Biochemist: What is the starting design, and how does it sit on its target?

Structural biologist: It is a 94-residue minibinder against a putative quinol monooxygenase from Rhizobium, possibly just one domain of that protein. Every structure and binding outcome here is computed, not measured.

Biochemist: For reference, the target sequence is MVRLKIHPGKLDEFKRIAADSIRVAREKDTGTIRYDIFLNDNETEAVVYEEFANPAARLEHLANLDGNVAGMLAIVDMQAVVSF

The starting binder is SSSSKEVKFSVDPDGKNYEVSVELDGRIIVVRARVNEDNTVDLFLEIRRLDGTIIFRRPLERLDLKDFKISPAFIYLLAFTALQDVIEALEALQ

The predicted pose of the binder on its target:
Amino acid sequence: MVRLKIHPGKLDEFKRIAADSIRVAREKDTGTIRYDIFLNDNETEAVVYEEFANPAARLEHLANLDGNVAGMLAIVDMQAVVSF
Amino acid sequence: SSSSKEVKFSVDPDGKNYEVSVELDGRIIVVRARVNEDNTVDLFLEIRRLDGTIIFRRPLERLDLKDFKISPAFIYLLAFTALQDVIEALEALQ
């Protein structure tokens, strides 16, 4: 699970990249079990749920998303999840 | 219970050494990714004091990415994934 804080004013671009990333995963990935993106109620943050068959499937997924990853990193802050 | 912590990304001036880091419990947990000329990537774990002093360093793994197109964004997410895995492993030791 990956958490993202969307930069102010970047919501429309985020939605475009997210939709394309889901399409790319559906069309190009061979080992991705789940790749879902959800927005919170006020659309300032997103959660990405990912599940892969094996480590090689994750590498394939990252490679297929290449330019979309770069676009996303320009408009979000990545968050690490810490449990207590 | 859980919380989220902002992850910082940087690359050294040589364009080949990337890092992702998070401040956690008064330390900085860092994954460094060194991109080699043969399209392999070495991942390292570092734990640093807030002043940047490395107090623990170990290799994590070496990835053969010769079959992949590698970009800065690809390396950052690879390093971020490793960072999240390290955090989860550290929590399992508590």

Structural biologist: The binder's first strand and the loop residue after it form backbone hydrogen bonds with the target's Met78, Ala80, Val82 and Phe84. The binder's helix and preceding loop cover a largely nonpolar helical surface, including the target's Leu59, Leu62, Val69 and Leu73. All mutations are in the binder, and each round is compared with the parent sequence, the best design so far.

Biochemist: What do Phe68Tyr and Phe80Tyr do in round one?

Structural biologist: Predicted affinity rises, and both enter the parent sequence. Loop residue 68 still rests on the target's Leu59 and Ala63. In the helix, Tyr80 keeps the phenylalanine's contacts with the target's Val2 and Met78 and now hydrogen-bonds to its Gln79 backbone. That bond may explain the gain, though neither mutation appears alone.

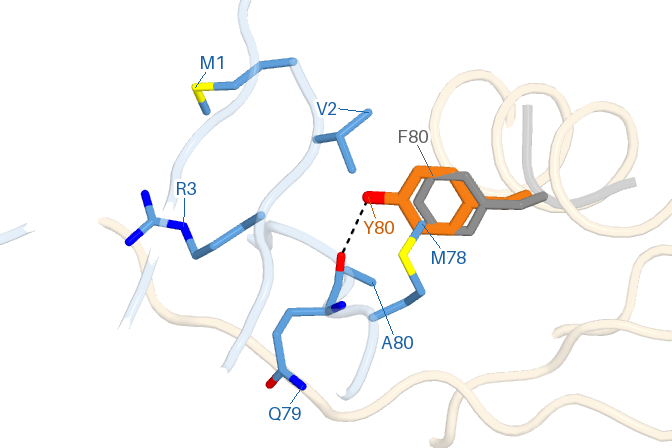
Phe80Tyr near the target's Val2, Met78 and Gln79, with the old side chain gray, the new one orange and target residues blue. The close-ups each come from a single predicted structure, whose polar contacts are dashed; the description keeps to bonds found in a majority of the models.

Biochemist: Round two brings Tyr68Lys and Tyr80Leu.

Structural biologist: The variant scores far below the parent sequence and has no reliable predicted placement. Lysine puts a charge where a ring covered the target's Leu59 and Ala63, and leucine has no hydroxyl for its Gln79 backbone. Either could be responsible.

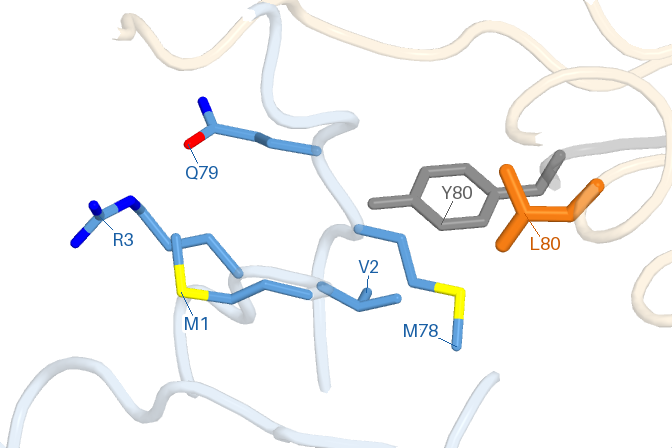
Tyr80Leu beside the target's Val2, Met78 and Gln79.

Biochemist: What about Lys5Met with Tyr68Arg?

Structural biologist: Computed binding goes down. Met5, in the first strand, keeps the backbone bond to the target's Ala80 and adds contact with Val82. Arg68, however, only grazes the target's Leu59, Glu60 and Ala63, suggesting that a flexible, charged chain covers this patch less well than a ring.

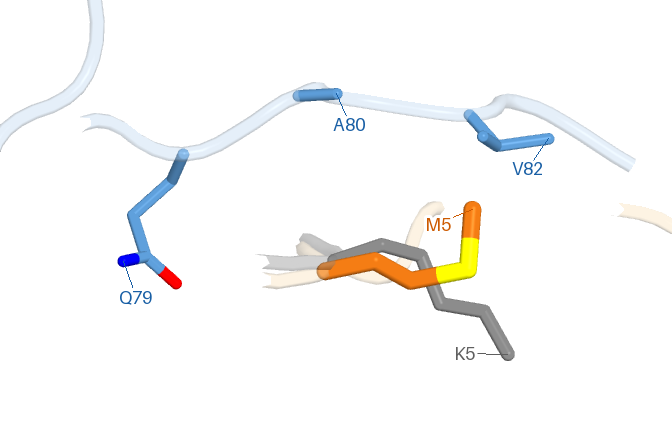
Lys5Met with the target's Gln79, Ala80 and Val82.

Biochemist: Round four has Ser3Ile and Val7Met.

Structural biologist: It is inferior by the score. Ile3 meets the target's Val82 and Phe84 just as serine does. Met7 retains only the target's Ala80, giving up valine's contacts with Met78 and Gln79, including the backbone bond to Met78. Compact, branched valine probably holds this end of the strand pairing better.

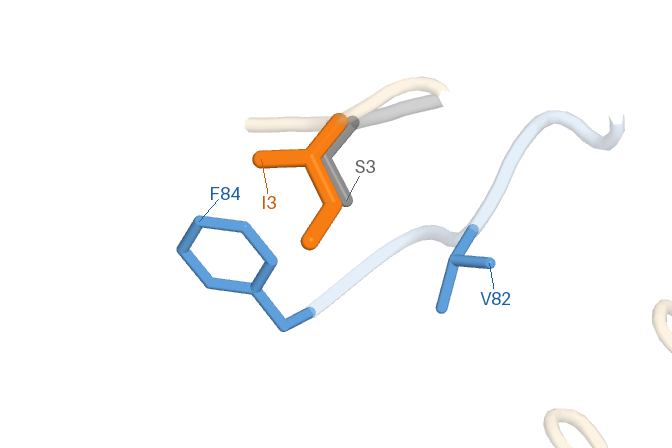
Ser3Ile next to the target's Val82 and Phe84.

Biochemist: And Ala73Trp with Phe74Tyr, in the helix?

Structural biologist: Predicted affinity falls sharply, and the complex cannot be modelled with confidence. In the parent sequence, Ala73 nestles against the target's Val69 and Ala70, and Phe74 against its Leu59, Leu62 and Ala63. Tryptophan may be too large for an alanine's space, although the added hydroxyl could also contribute.

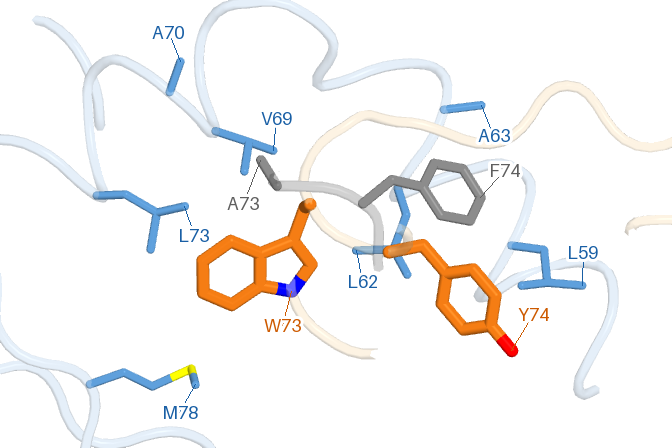
Ala73Trp and Phe74Tyr among the target's Leu59, Leu62, Ala63, Val69 and Ala70.

Biochemist: Round six pairs Lys5Met with Phe74Leu.

Structural biologist: This is predicted to bind more weakly. Met5 again reaches the target's Val82, but Leu74 touches only its Leu62, leaving Leu59 and Ala63. The smaller side chain seems to underfill the site. Since both variants with Met5 score lower, it could share the blame.

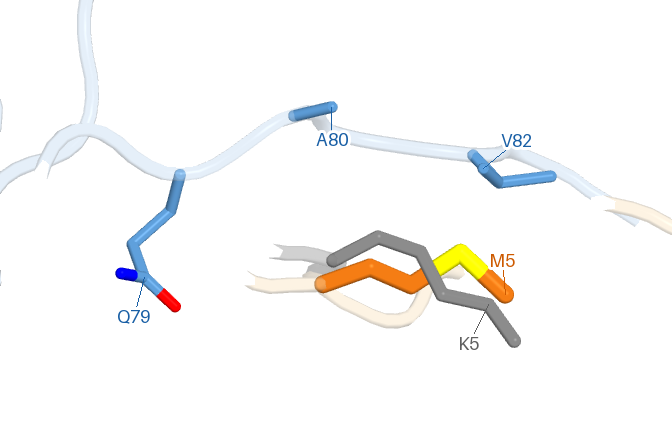
Lys5Met alongside the target's Ala80 and Val82.

Biochemist: How do Glu6Asp and Phe74Tyr fare?

Structural biologist: They score below the parent sequence. Glu6 lies near the target's like-charged Asp77, whereas Asp6 forms a salt bridge with the target's Lys5 and a hydrogen bond with its Gln79. Tyr74 keeps the target's Leu62 and Ala63, and now hydrogen-bonds to the Leu59 backbone. These seemingly favorable contacts don't explain the drop, though burying polar groups can be costly. Tyr74 does allow a modelled complex here, which points toward Trp73 in round five.

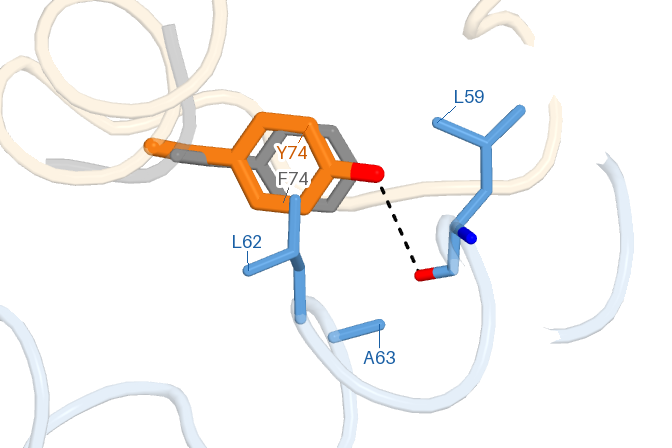
Phe74Tyr by the target's Leu59, Leu62 and Ala63.

Biochemist: Round eight is Glu6Asn and Phe9Tyr.

Structural biologist: Computed binding is about level, so the parent sequence stays. Asn6 removes the charge beside the target's Asp77 and hydrogen-bonds to its Gln79. Tyr9, in the second strand, stays on the target's Met78 and bonds to its Leu73 backbone. The new bonds may merely replace bonds to water.

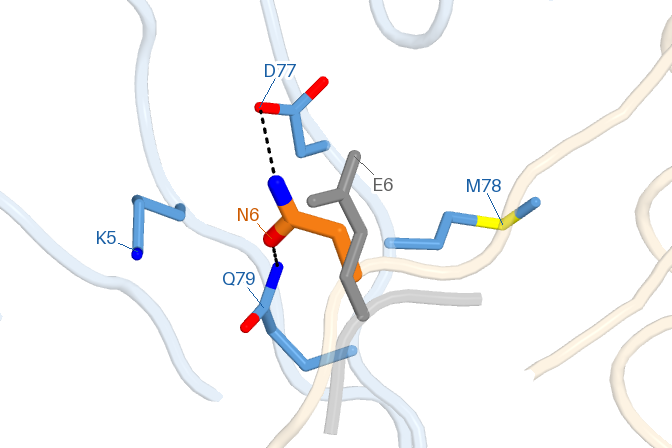
Glu6Asn near the target's Lys5, Asp77 and Gln79.

Biochemist: What comes of Ser4Pro and Glu91Asp?

Structural biologist: Predicted affinity falls. Pro4 touches the target's Gln79 as serine does, but proline suits strands poorly, and the binder's Ser3 loses contact with the target's Phe84. Late in the helix, the shorter Asp91 hydrogen-bonds to the target's Ser83 but lacks glutamate's packing against Val82 and Ser83. Both may loosen this end of the interface.

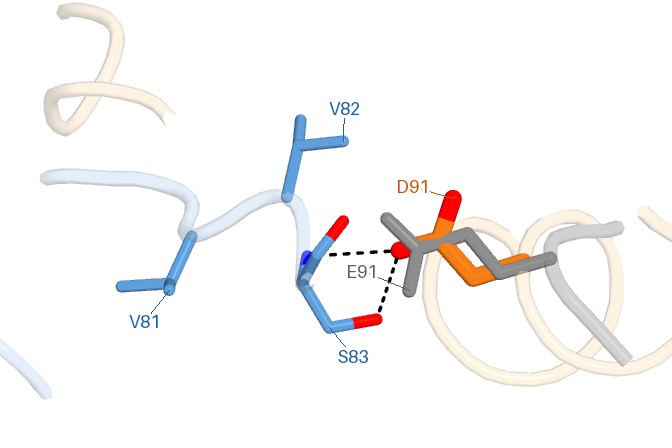
Glu91Asp with the target's Val81, Val82 and Ser83.

Biochemist: Round ten tries Ser3Ala and Val7Gln.

Structural biologist: The pair is far inferior by the score, with no dependable binding arrangement. Position 3 bonds to the target's Val82 through its backbone, which alanine retains. I suspect Gln7 more, since it replaces valine's nonpolar fit against the target's Met78, Gln79 and Ala80 with a longer, polar chain.

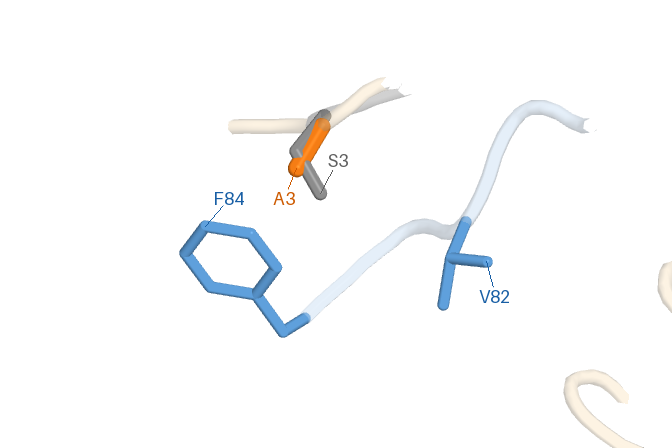
Ser3Ala beside the target's Val82 and Phe84.

Biochemist: And Ser2Thr together with Phe9Val?

Structural biologist: The score is essentially unchanged, and neither is kept. Thr2 settles against the target's Ser83, which serine only brushes, while Val9 nearly loses the ring's contact with the target's Met78. The binder's Tyr80 gains a bond to the target's Arg3 backbone, and its Ser4 leaves Gln79. Gains and losses may cancel.

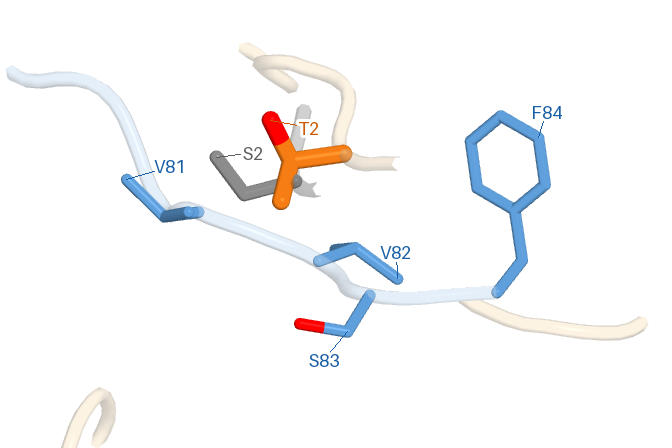
Ser2Thr along the target's strand from Val81 to Phe84.

Biochemist: Round twelve introduces Ser3Glu and Leu77Met.

Structural biologist: Predicted affinity rises substantially, and both are carried forward. Glu3 keeps serine's contacts with the target's Val82 and Phe84. In the helix, Met77 retains leucine's contacts with the target's Leu62 and Val69 and also reaches Met78. A longer, unbranched chain plausibly fits better between the target's helices and strand, though Glu3 may contribute too.

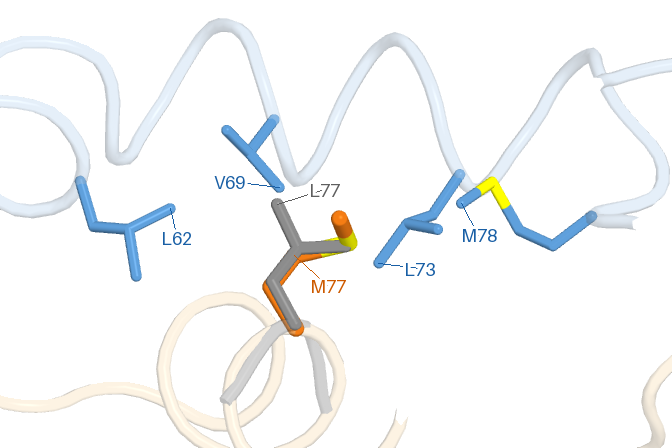
Leu77Met among the target's Leu62, Val69, Leu73 and Met78.

Biochemist: What happens with Ser1Gly and Met77Leu?

Structural biologist: Computed binding goes down steeply. Gly1 keeps the backbone bond to the target's Phe84 but no longer packs against it. Leu77 touches the target's Leu62, Val69 and Leu73, but misses Met78. Glu3 is still present, so this supports a role for methionine, with the glycine clouding the comparison.

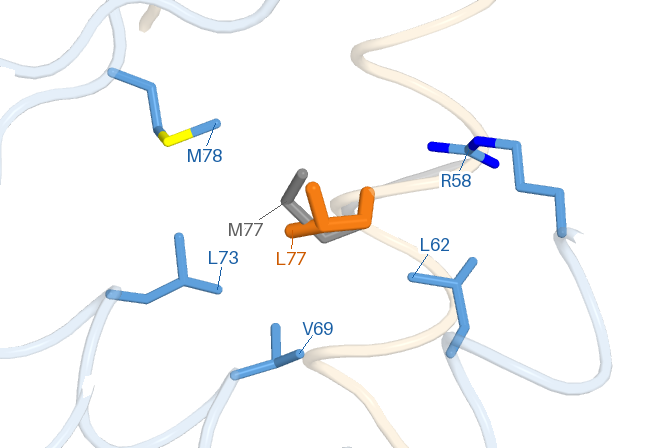
Met77Leu with the target's Leu62, Val69, Leu73 and Met78.

Biochemist: Round fourteen has Ser2Glu and Ser4Leu.

Structural biologist: The variant is predicted to bind more tightly and becomes the parent sequence. Where Ser2 makes only glancing contact, Glu2 forms a salt bridge with the target's Arg3 and leans on Val81. Leu4 gives up serine's hydrogen bond to the target's Gln79 but lies across its Arg3, Gln79 and Val81. Charge pairing and greater coverage probably reinforce the paired strands, in unknown shares.

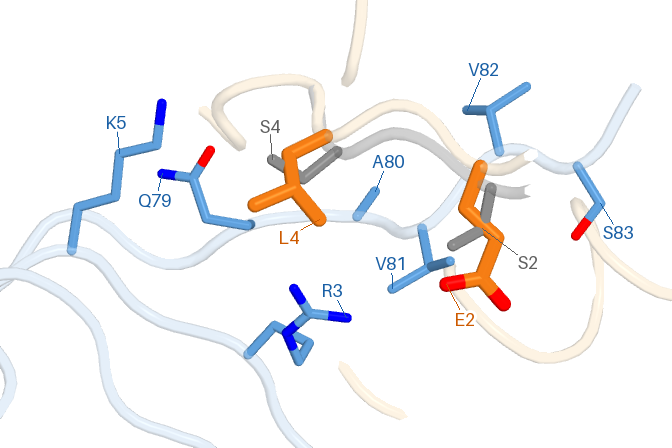
Ser4Leu and Ser2Glu facing the target's Arg3, Gln79 and Val81.

Biochemist: What of Ala73Arg and Glu91Pro?

Structural biologist: They score far below the parent sequence, and the binder's position becomes uncertain. Arginine, like tryptophan, may crowd the target's Val69 and Ala70. Proline can distort the helix and lacks the glutamate side chain that meets the target's Val82 and Ser83.

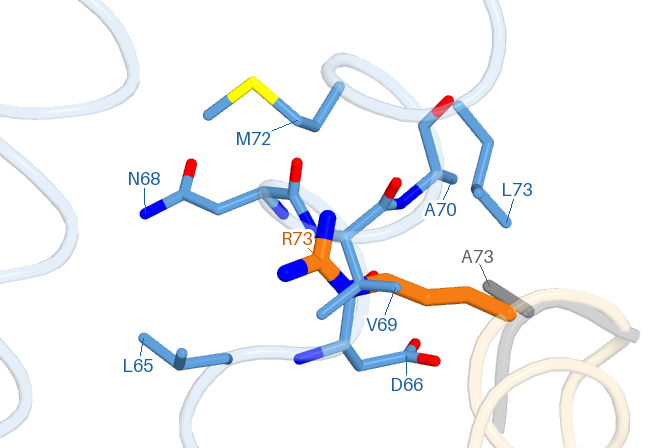
Ala73Arg laid onto the parent sequence's pose, near the target's Asp66, Val69 and Ala70.

Biochemist: Round sixteen combines Leu4Asp and Leu78Lys.

Structural biologist: Predicted affinity falls a long way, with no trustworthy model of the complex. Leu4 covers the target's Arg3, Gln79 and Val81, and Leu78, in the helix, rests on its Leu62. Both mutations put charges into packed positions, where shedding water is likely to be costly.

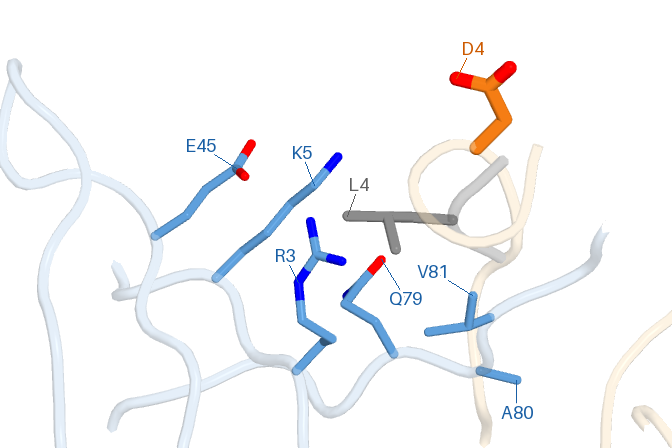
Leu4Asp laid onto the parent sequence's pose, near the target's Arg3, Gln79 and Val81.

Biochemist: How about Glu3Gln with Met77Phe?

Structural biologist: That is inferior by the score. Gln3 keeps glutamate's contacts, and Phe77 adds the target's Leu73 to methionine's. The binder's Leu78 gains the target's Leu59, but its Ser71 loses a hydrogen bond to the target's Asp66. The rigid ring may shift the helix, or the lost charge at position 3 may matter.

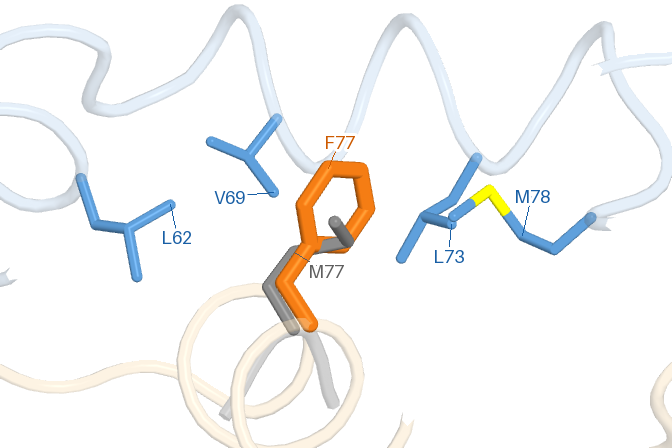
Met77Phe amid the target's Leu62, Val69, Leu73 and Met78.

Biochemist: Round eighteen makes Leu78Tyr and Gln84Phe.

Structural biologist: It is predicted to bind much more weakly. Tyr78 reaches the target's Leu59 as well as Leu62, but the binder's Met77 loses Leu62. Further along the helix, Phe84 gives up glutamine's packing and backbone hydrogen bond with the target's Val81, and scarcely reaches its Met1. A polar anchor is lost, and the added bulk may disturb the helix's fit.

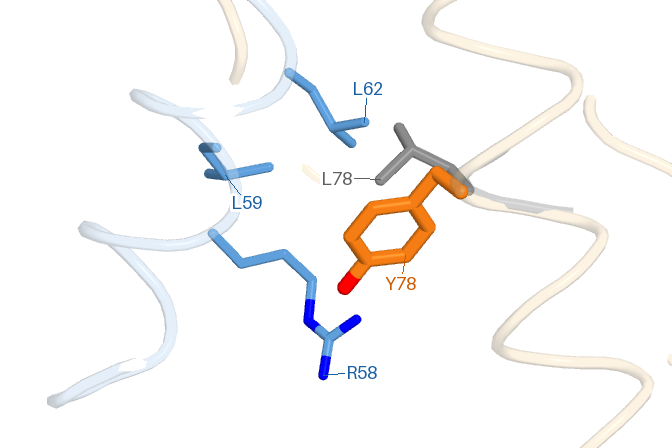
Leu78Tyr beside the target's Arg58, Leu59 and Leu62.

Biochemist: And Phe74Trp with Tyr76Trp?

Structural biologist: Computed binding goes down markedly. Trp74 keeps phenylalanine's contacts and adds a bond to the target's Leu62 backbone, while Trp76 touches the target's Leu73 as tyrosine does. The binder's Tyr68 picks up the target's Ala63, but Met77 again loses Leu62. Larger rings may lift the helix from its close fit.

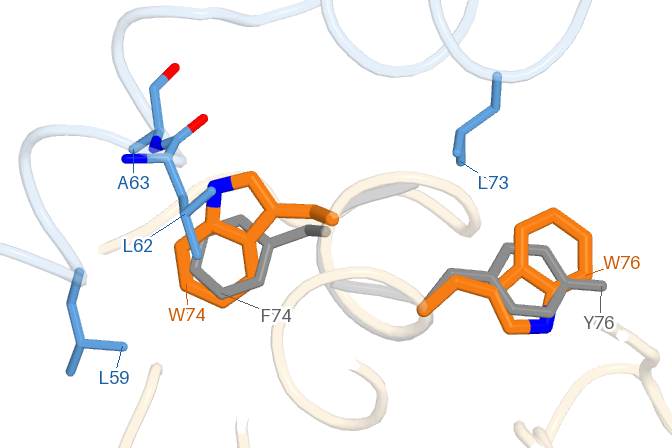
Phe74Trp and Tyr76Trp against the target's Leu59, Leu62, Ala63 and Leu73.

Biochemist: Which design is best overall?

Structural biologist: The one from round fourteen, carrying Ser2Glu, Ser3Glu, Ser4Leu, Phe68Tyr, Leu77Met and Phe80Tyr. It scores far above the start, with a confidently predicted interface.

Its sequence is SEELKEVKFSVDPDGKNYEVSVELDGRIIVVRARVNEDNTVDLFLEIRRLDGTIIFRRPLERLDLKDYKISPAFIYMLAYTALQDVIEALEALQ

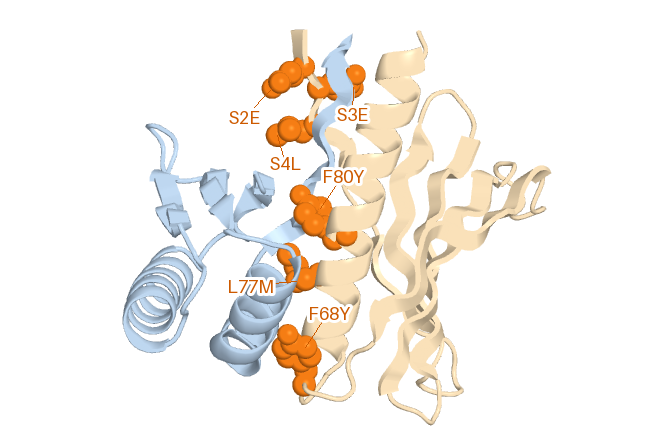
The whole final complex, with the target pale blue, the binder pale orange and side chains that differ from the start as orange spheres.

Biochemist: So what does this target want from a binder?

Structural biologist: The predictions favor a strand paired with the target's Met78 to Phe84, plus a snug helix, though paired mutations make individual preferences tentative. Along the binder's strand, they favor glutamate at 2 for the target's Arg3, leucine at 4 over its Val81, and compact valine at 7. Glutamate at 3 belongs to the best design, but its role is unclear.

Against the target's helices, they favor an aromatic ring at binder position 68, alanine at 73, phenylalanine at 74, leucine at 78, and flexible methionine at 77, spanning the target's Leu62, Val69 and Met78. The binder's Tyr80, Gln84 and Glu91 supply hydrogen bonds to the target's strand backbone.

They disfavor prolines in the strand or helix, charges in nonpolar patches, and extra bulk at 73, 74, 77 or 78. Added contacts alone often leave predicted binding level or lower, so preserving the existing fit appears to matter more.